The target was the transcriptional regulatory protein DegU from Bifidobacterium bohemicum.

Target sequence: MRTPQLIAAIHSVAQGDAILTPRVTRQVIERGVPRALPAAQREHIRALFSTLSPREADIARLIADGLSNAEIADRLVIQQASVRRNVSRILAKLGLRDRVQIAVEWYRSGM

Starting nanobody, numbered sequentially along the chain: DVQLQASGGGSVQAGGSLRLSCVASQNVLDFEWTGWYRQVPGSQRERVALIFDDELDYAGSVEGRFTISRDNAKNSIYLQMNNLKPEDSAVYYCRAGDGSDYWGQGTQVTVSS

Structure prediction before any mutation:
Amino acid sequence: MRTPQLIAAIHSVAQGDAILTPRVTRQVIERGVPRALPAAQREHIRALFSTLSPREADIARLIADGLSNAEIADRLVIQQASVRRNVSRILAKLGLRDRVQIAVEWYRSGM
Amino acid sequence: DVQLQASGGGSVQAGGSLRLSCVASQNVLDFEWTGWYRQVPGSQRERVALIFDDELDYAGSVEGRFTISRDNAKNSIYLQMNNLKPEDSAVYYCRAGDGSDYWGQGTQVTVSS
């Protein structure tokens, strides 16, 4: 995937027009994510993810796997309102602006 | 439009205390969460402390030293910082979310040895 197409894919996911698939996720990492972080930085990111509750961690993982809020709600057998609330909490605890950043930080940490 | 005004930064010696304030342009109870972040130049902003309806959340590096609170009558969020250390030096930002994401302007905290 070329750089302009990668940028368009990121915008589509951020706007809710597309789901972050494993193939697109790999391409984002290869083209738009810096090389592997020093061990101390990876450990810091992993420490941040460890501050999440078990439910929050499950939802963060599913977001990184590319599931939508509806798919997460179905998988965990909870309401979409609960998923949205958890996503908001995850973003706040991780200091991130949007769902794409959850997936990026997940992969940067080597999880 | 939602606005957050942070203040209370300054210089103190290690072991000292400061209290940061953040005044919101709307009722602070209308936010799903509120909190404080900090940033050292060249680094990403990091979480310091958050308030949710059912939980207070602190970064491990500040737990026991910092206390987050809010005053609904004044539409304000506070960060009481005690036993300050040089590594607490940063620009501090208040942040709030209600489905959308809002940032205040920064206030500088400098802790000298």

All structures and binding effects described here were predicted by computation, and none was measured in a laboratory.

The first candidate combined the binder edits L50P, F52Y and R95Y. In CDR2, L50 had packed against target A92 and K93, and F52 against both of these and R89. In CDR3, R95 had hydrogen-bonded to the backbone of target L96. The candidate ranked worse than the starting design, which remained the template, the best design so far. No reliable pose emerged, possibly because proline distorted the backbone or tyrosine could not reproduce the arginine's bond.

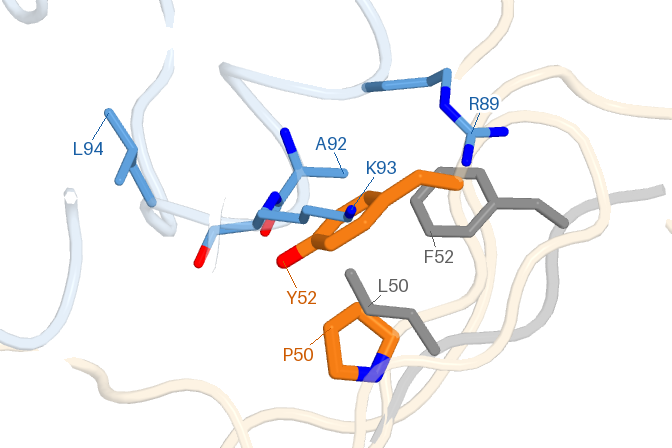
F52Y and L50P overlaid on the template pose near target R89, A92 and K93, with old side chains gray, new ones orange and target residues blue. Throughout, dashed lines are the polar contacts of just the one model drawn; the text counts only contacts that most of the models share.

F52N and D57N altered the same CDR2 phenylalanine and a nearby aspartate that grazed target K93. The pair was computed to be unfavorable, and the binder could not be placed with confidence. Small, polar asparagine may have been a poor substitute for nonpolar packing at position 52.

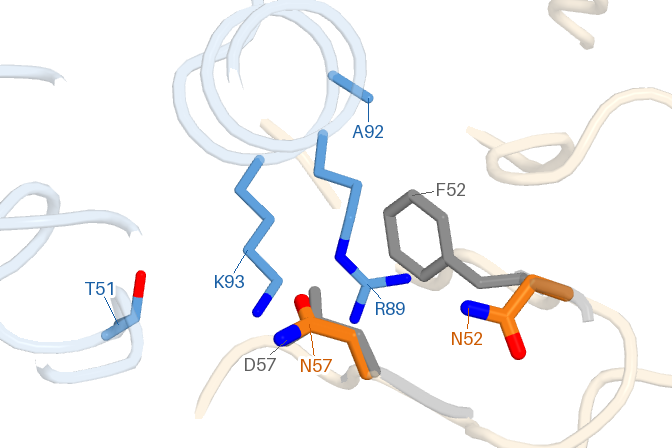
F52N and D57N on the template pose, beside target T51, R89, A92 and K93.

Next came E55Q, D57W and D101E. In CDR2, E55 had formed salt bridges with target R89 and K93, while D57 brushed K93; CDR3 residue D101 just reached target R97. The edits were expected to reduce affinity. The pose was uncertain, but losing a negative charge opposite two basic residues was a plausible cause.

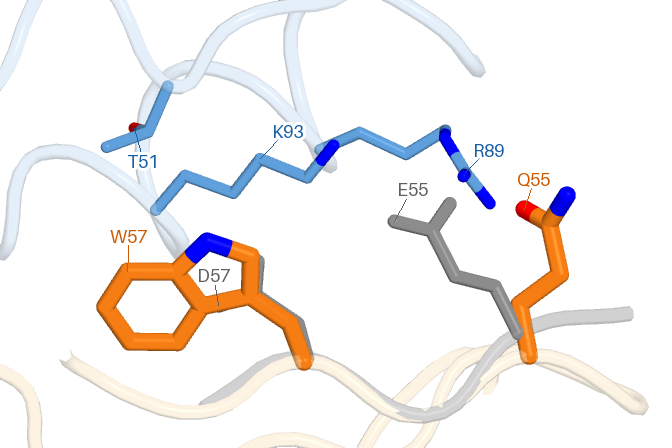
E55Q and D57W on the template pose, near target T51, R89 and K93.

F52M and R95F replaced the ring lying on target R89, A92 and K93 and the arginine bonded to target L96. This candidate ranked worse and had no dependable pose. A phenylalanine side chain cannot donate a hydrogen bond, which may have contributed.

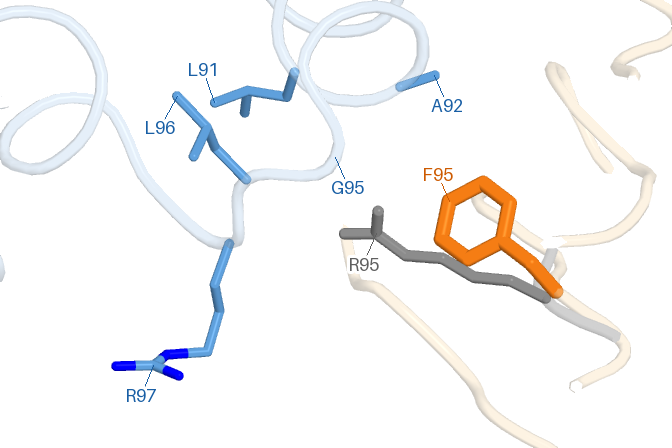
R95F on the template pose, facing target L91, G95 and L96.

D54E, D57W and R95N changed a CDR2 aspartate paired with target R89, the light contact with target K93 and the bond to target L96. The result was computed to be unfavorable, with the binding geometry unresolved. Although asparagine can donate hydrogen bonds, it was perhaps too short to reach the target backbone.

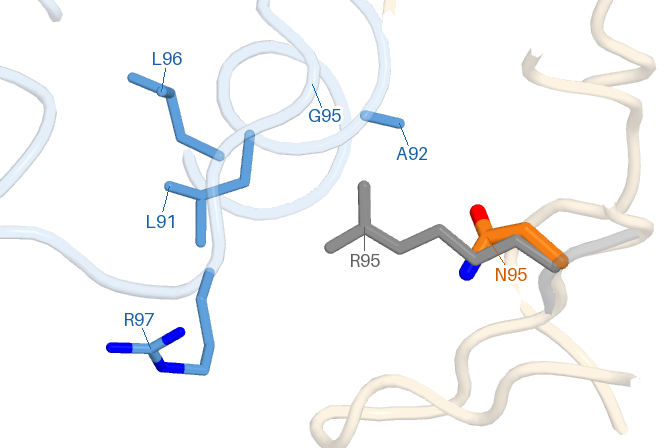
R95N superimposed on the template pose, with target L91, G95 and L96.

F52M, D54N and R95E together altered the packing on the target helix, a salt bridge to target R89 and the bond to target L96. Predicted affinity fell, and no convincing pose was found. Neutralizing position 54 and offering an acid to backbone carbonyls could each have been costly.

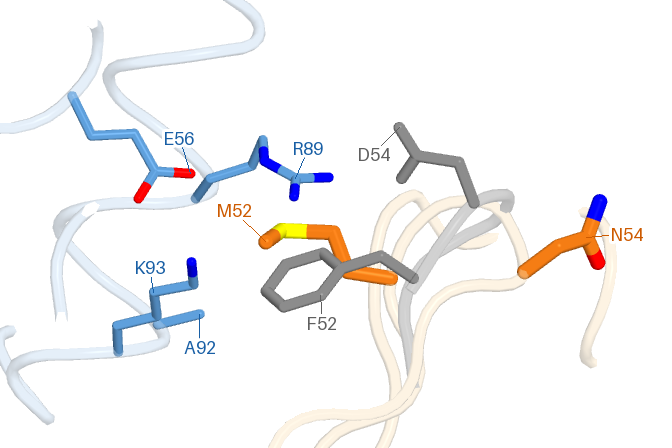
F52M and D54N on the template pose, among target E56, R89, A92 and K93.

E32D and W33F, in CDR1, were combined with E55D. Both CDR1 residues had hydrogen-bonded to target S88, W33 also lay against A92, and E55 bridged target R89 and K93. The candidate ranked far better and became the template. D32 bonded to and packed against target S88 and gained a salt bridge to R84, while F33 packed on target S88 and A92. D55 paired only with target R89, and binder D54 lost its bridge to that residue. The three smaller side chains may have seated the binder more snugly on the helix, although their contributions could not be separated.

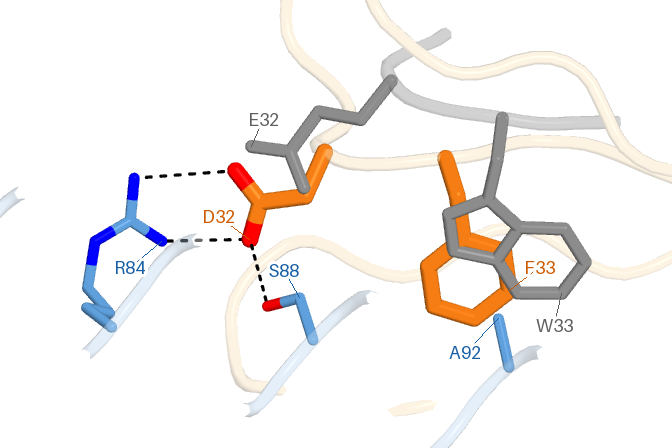
W33F and E32D with target R84, S88 and A92.

L29S in CDR1 and G97M in CDR3 changed two residues that had no persistent target contact. The modelled interface improved, and both edits were carried forward. S29 still lacked a steady contact, whereas M97 packed against target L91. This added hydrophobic contact was the likelier explanation, though neither edit was tested alone.

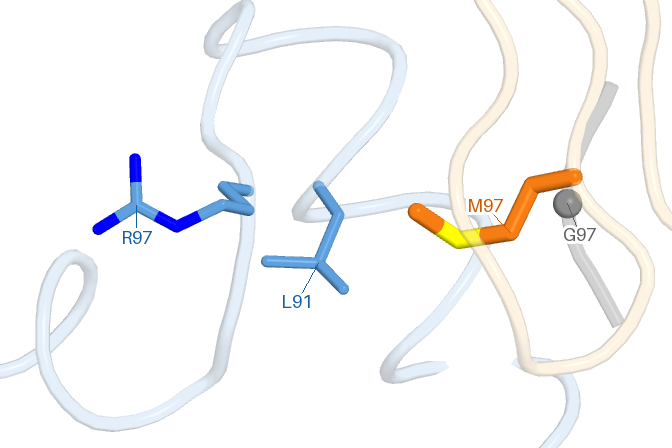
G97M beside target L91 and R97.

L50I, F52L and R95I altered the two residues covering target A92 and K93, and the arginine that now bonded to the backbones of both target L91 and L96. They were expected to reduce affinity greatly. No trustworthy pose remained, perhaps because an isoleucine side chain at 95 could make neither bond.

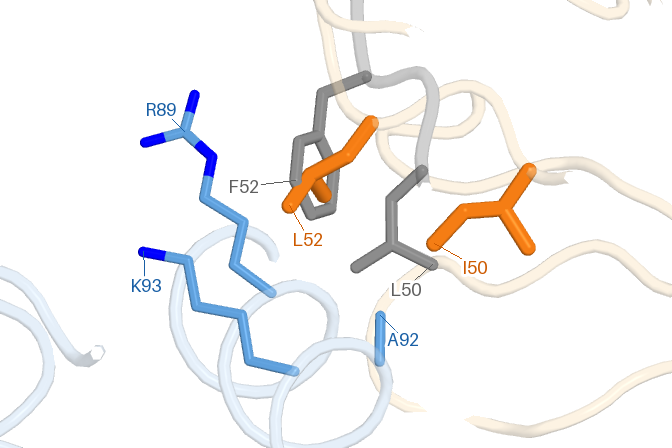
F52L and L50I with target R89, A92 and K93.

F33Y added a hydroxyl to the ring resting on target S88 and A92, and D57E lengthened the acid grazing target K93. The modelled interface deteriorated sharply. Y33 kept the same packing partners and E57 gained packing and a salt bridge with target K93, but binder M97 lost target L91. The binder may have shifted at the expense of that contact, although the contacts did not fully explain so large a decline.

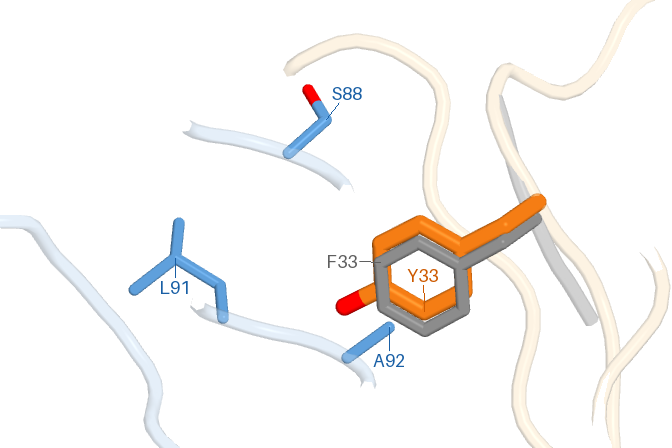
F33Y against target S88, L91 and A92.

In another candidate, F33M and R95W replaced the ring on target S88 and A92 and the donor to target L91 and L96. It ranked far worse and could not be positioned reliably. Rigid, bulky tryptophan probably matched arginine's bonding geometry poorly, and methionine lacked the ring's flat face.

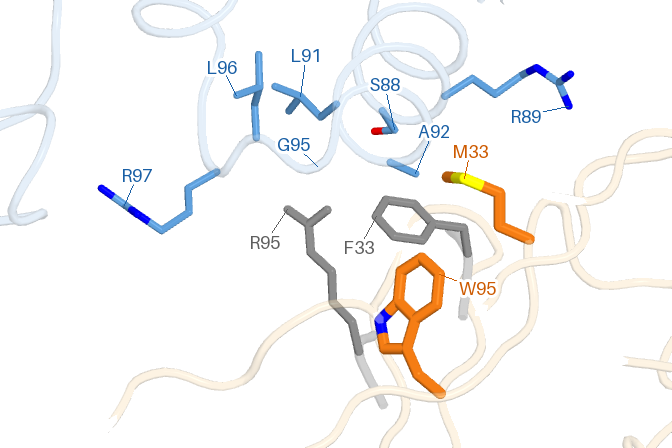
F33M and R95W with target S88, L91, A92 and L96.

F33Y was then paired with D57G, changing the contact with target S88 and A92 and removing the side chain that skimmed target K93. This was computed to be strongly unfavorable, and the pose was indeterminate. Both Y33 candidates had now fared badly, suggesting, without isolating the effect, that a hydroxyl was unwelcome there.

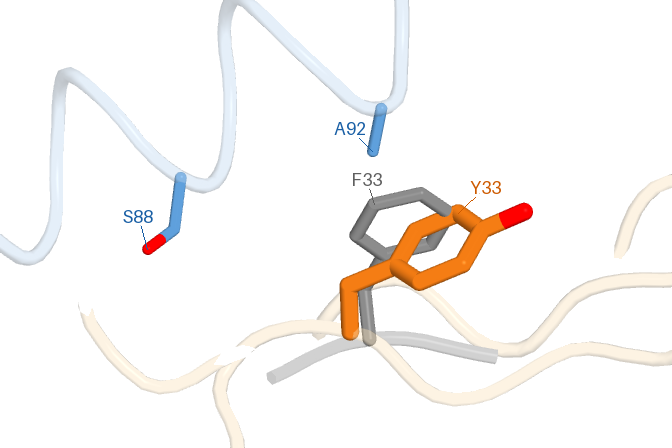
F33Y beside target S88 and A92.

F52L and D53K changed neighbors in CDR2: F52 had covered target R89, A92 and K93, while D53 had no stable partner. The pair was expected to enhance affinity and entered the template. L52 packed only against target R89, and K53 made no lasting contact, so the contacts did not explain the gain. They did indicate that position 52 could do without an aromatic ring.

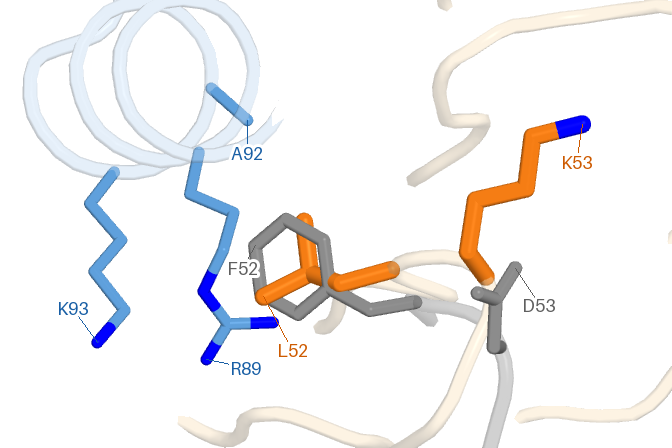
F52L and D53K near target R89, A92 and K93.

L52I and R95D replaced the leucine on target R89 and the arginine bonded to target L91 and L96. The candidate ranked far worse, without a credible pose. Short, negatively charged aspartate was probably ill suited to backbone carbonyls, though isoleucine's branching may also have mattered.

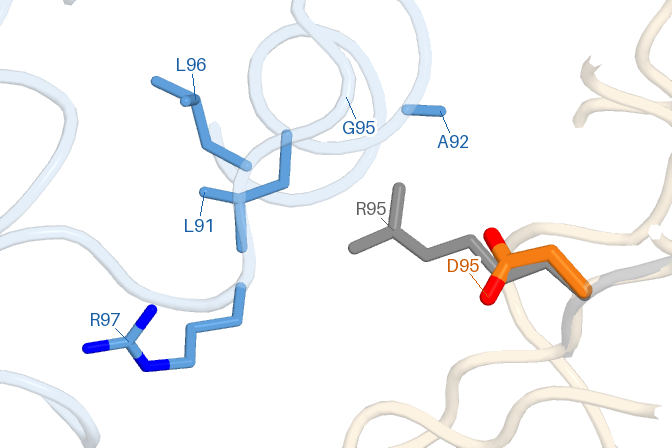
R95D on the template pose, opposite target L91, G95 and L96.

L52D put a charge where leucine had touched target R89, and D54W enlarged a residue that no longer had a steady contact. Predicted affinity dropped steeply, and the binder's placement was uncertain. Position 52 may have needed nonpolar packing even beside an arginine, or the tryptophan may have crowded the loop.

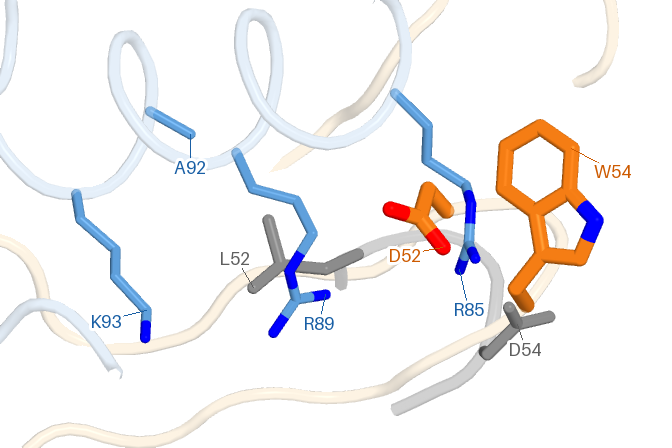
L52D and D54W with target R85, R89, A92 and K93.

D32S, L50G and R95W spanned all three CDRs. By now D32 only brushed target S88, while L50 lay on target A92 and K93 and R95 bonded to target L91 and L96. The combination was computed to be highly unfavorable and gave no clear pose. Losing both the leucine's packing and the arginine's bonds was a likely reason.

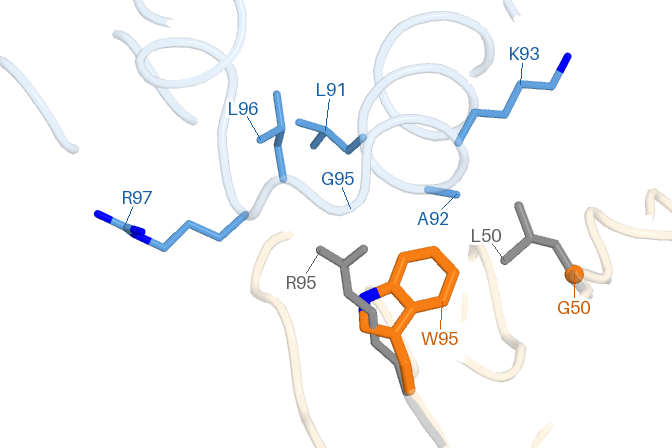
R95W and L50G on the template pose, with target L91, A92, K93 and L96.

D32Y and D57Y replaced one aspartate lightly touching target S88 and another that now packed against target K93. This candidate ranked far worse. Its contacts could not be assigned, but two large rings may have been difficult to fit where small acids had sat.

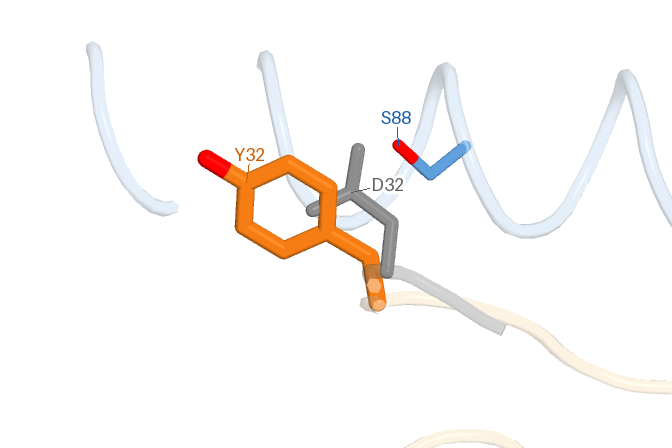
D32Y on the template pose, next to target S88.

F33I, D55N and D101E altered the ring on target S88 and A92, the salt bridge to target R89 and a marginal contact with target R97. A large reduction in affinity was expected, and no pose was well supported. Loss of the flat ring or of the charge at 55 could have been responsible.

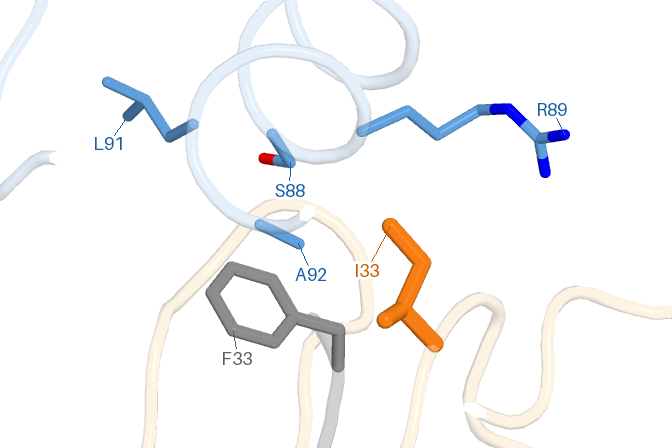
F33I among target S88, R89, L91 and A92.

F33N, L52Q and R95Y changed the residues packed on target S88, A92 and R89, along with the donor to target L91 and L96. The edits were computed to be very unfavorable and left the pose in doubt. Polar amides at two packing positions probably compounded the loss of the arginine.

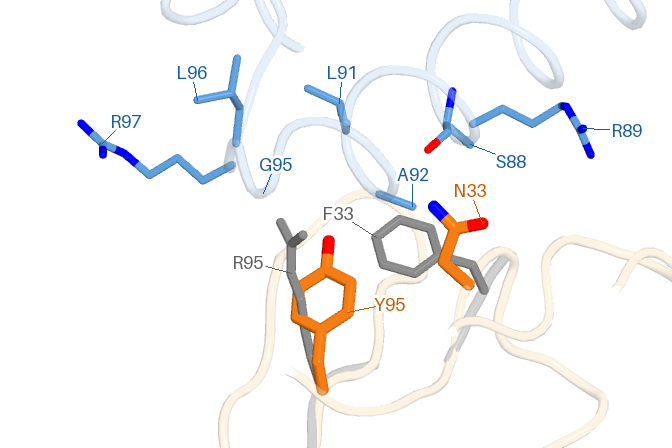
R95Y and F33N on the template pose, near target S88, L91, A92 and L96.

The best design overall carried L29S, E32D, W33F, F52L, D53K, E55D and G97M. It ranked far better than the starting nanobody, and its interface was predicted with confidence.

Final sequence: DVQLQASGGGSVQAGGSLRLSCVASQNVSDFDFTGWYRQVPGSQRERVALILKDDLDYAGSVEGRFTISRDNAKNSIYLQMNNLKPEDSAVYYCRAMDGSDYWGQGTQVTVSS

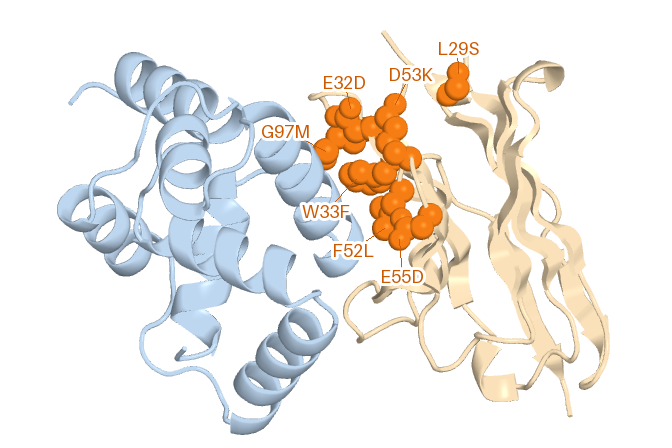
The final complex, with the target pale blue, the binder pale orange and side chains that differ from the start as orange spheres.

The predictions favored a binder that covered the target helix from S88 to K93 with nonpolar side chains: F33 on target S88 and A92, L50 on target A92 and K93, L52 on target R89, and M97 on target L91. Around this patch they favored an acid, D55, paired with target R89, and a long hydrogen-bond donor, R95, reaching the backbones of target L91 and L96. Binder D57 lay against target K93. Two unedited framework residues completed the interface, Y37 bonding to the backbone of target A92 and R47 resting on target T51 and K93.

The predictions disfavored every candidate that replaced binder R95 or L50, neutralized position 55, put a strongly polar residue at 52, or exchanged F33, even for tyrosine. Candidates edited at binder D57 also ranked worse, including one that gained a salt bridge. Because edits always came in groups, these were patterns rather than isolated effects, but together they favored compact nonpolar packing on the helix, flanked by a short acid and a backbone-binding arginine.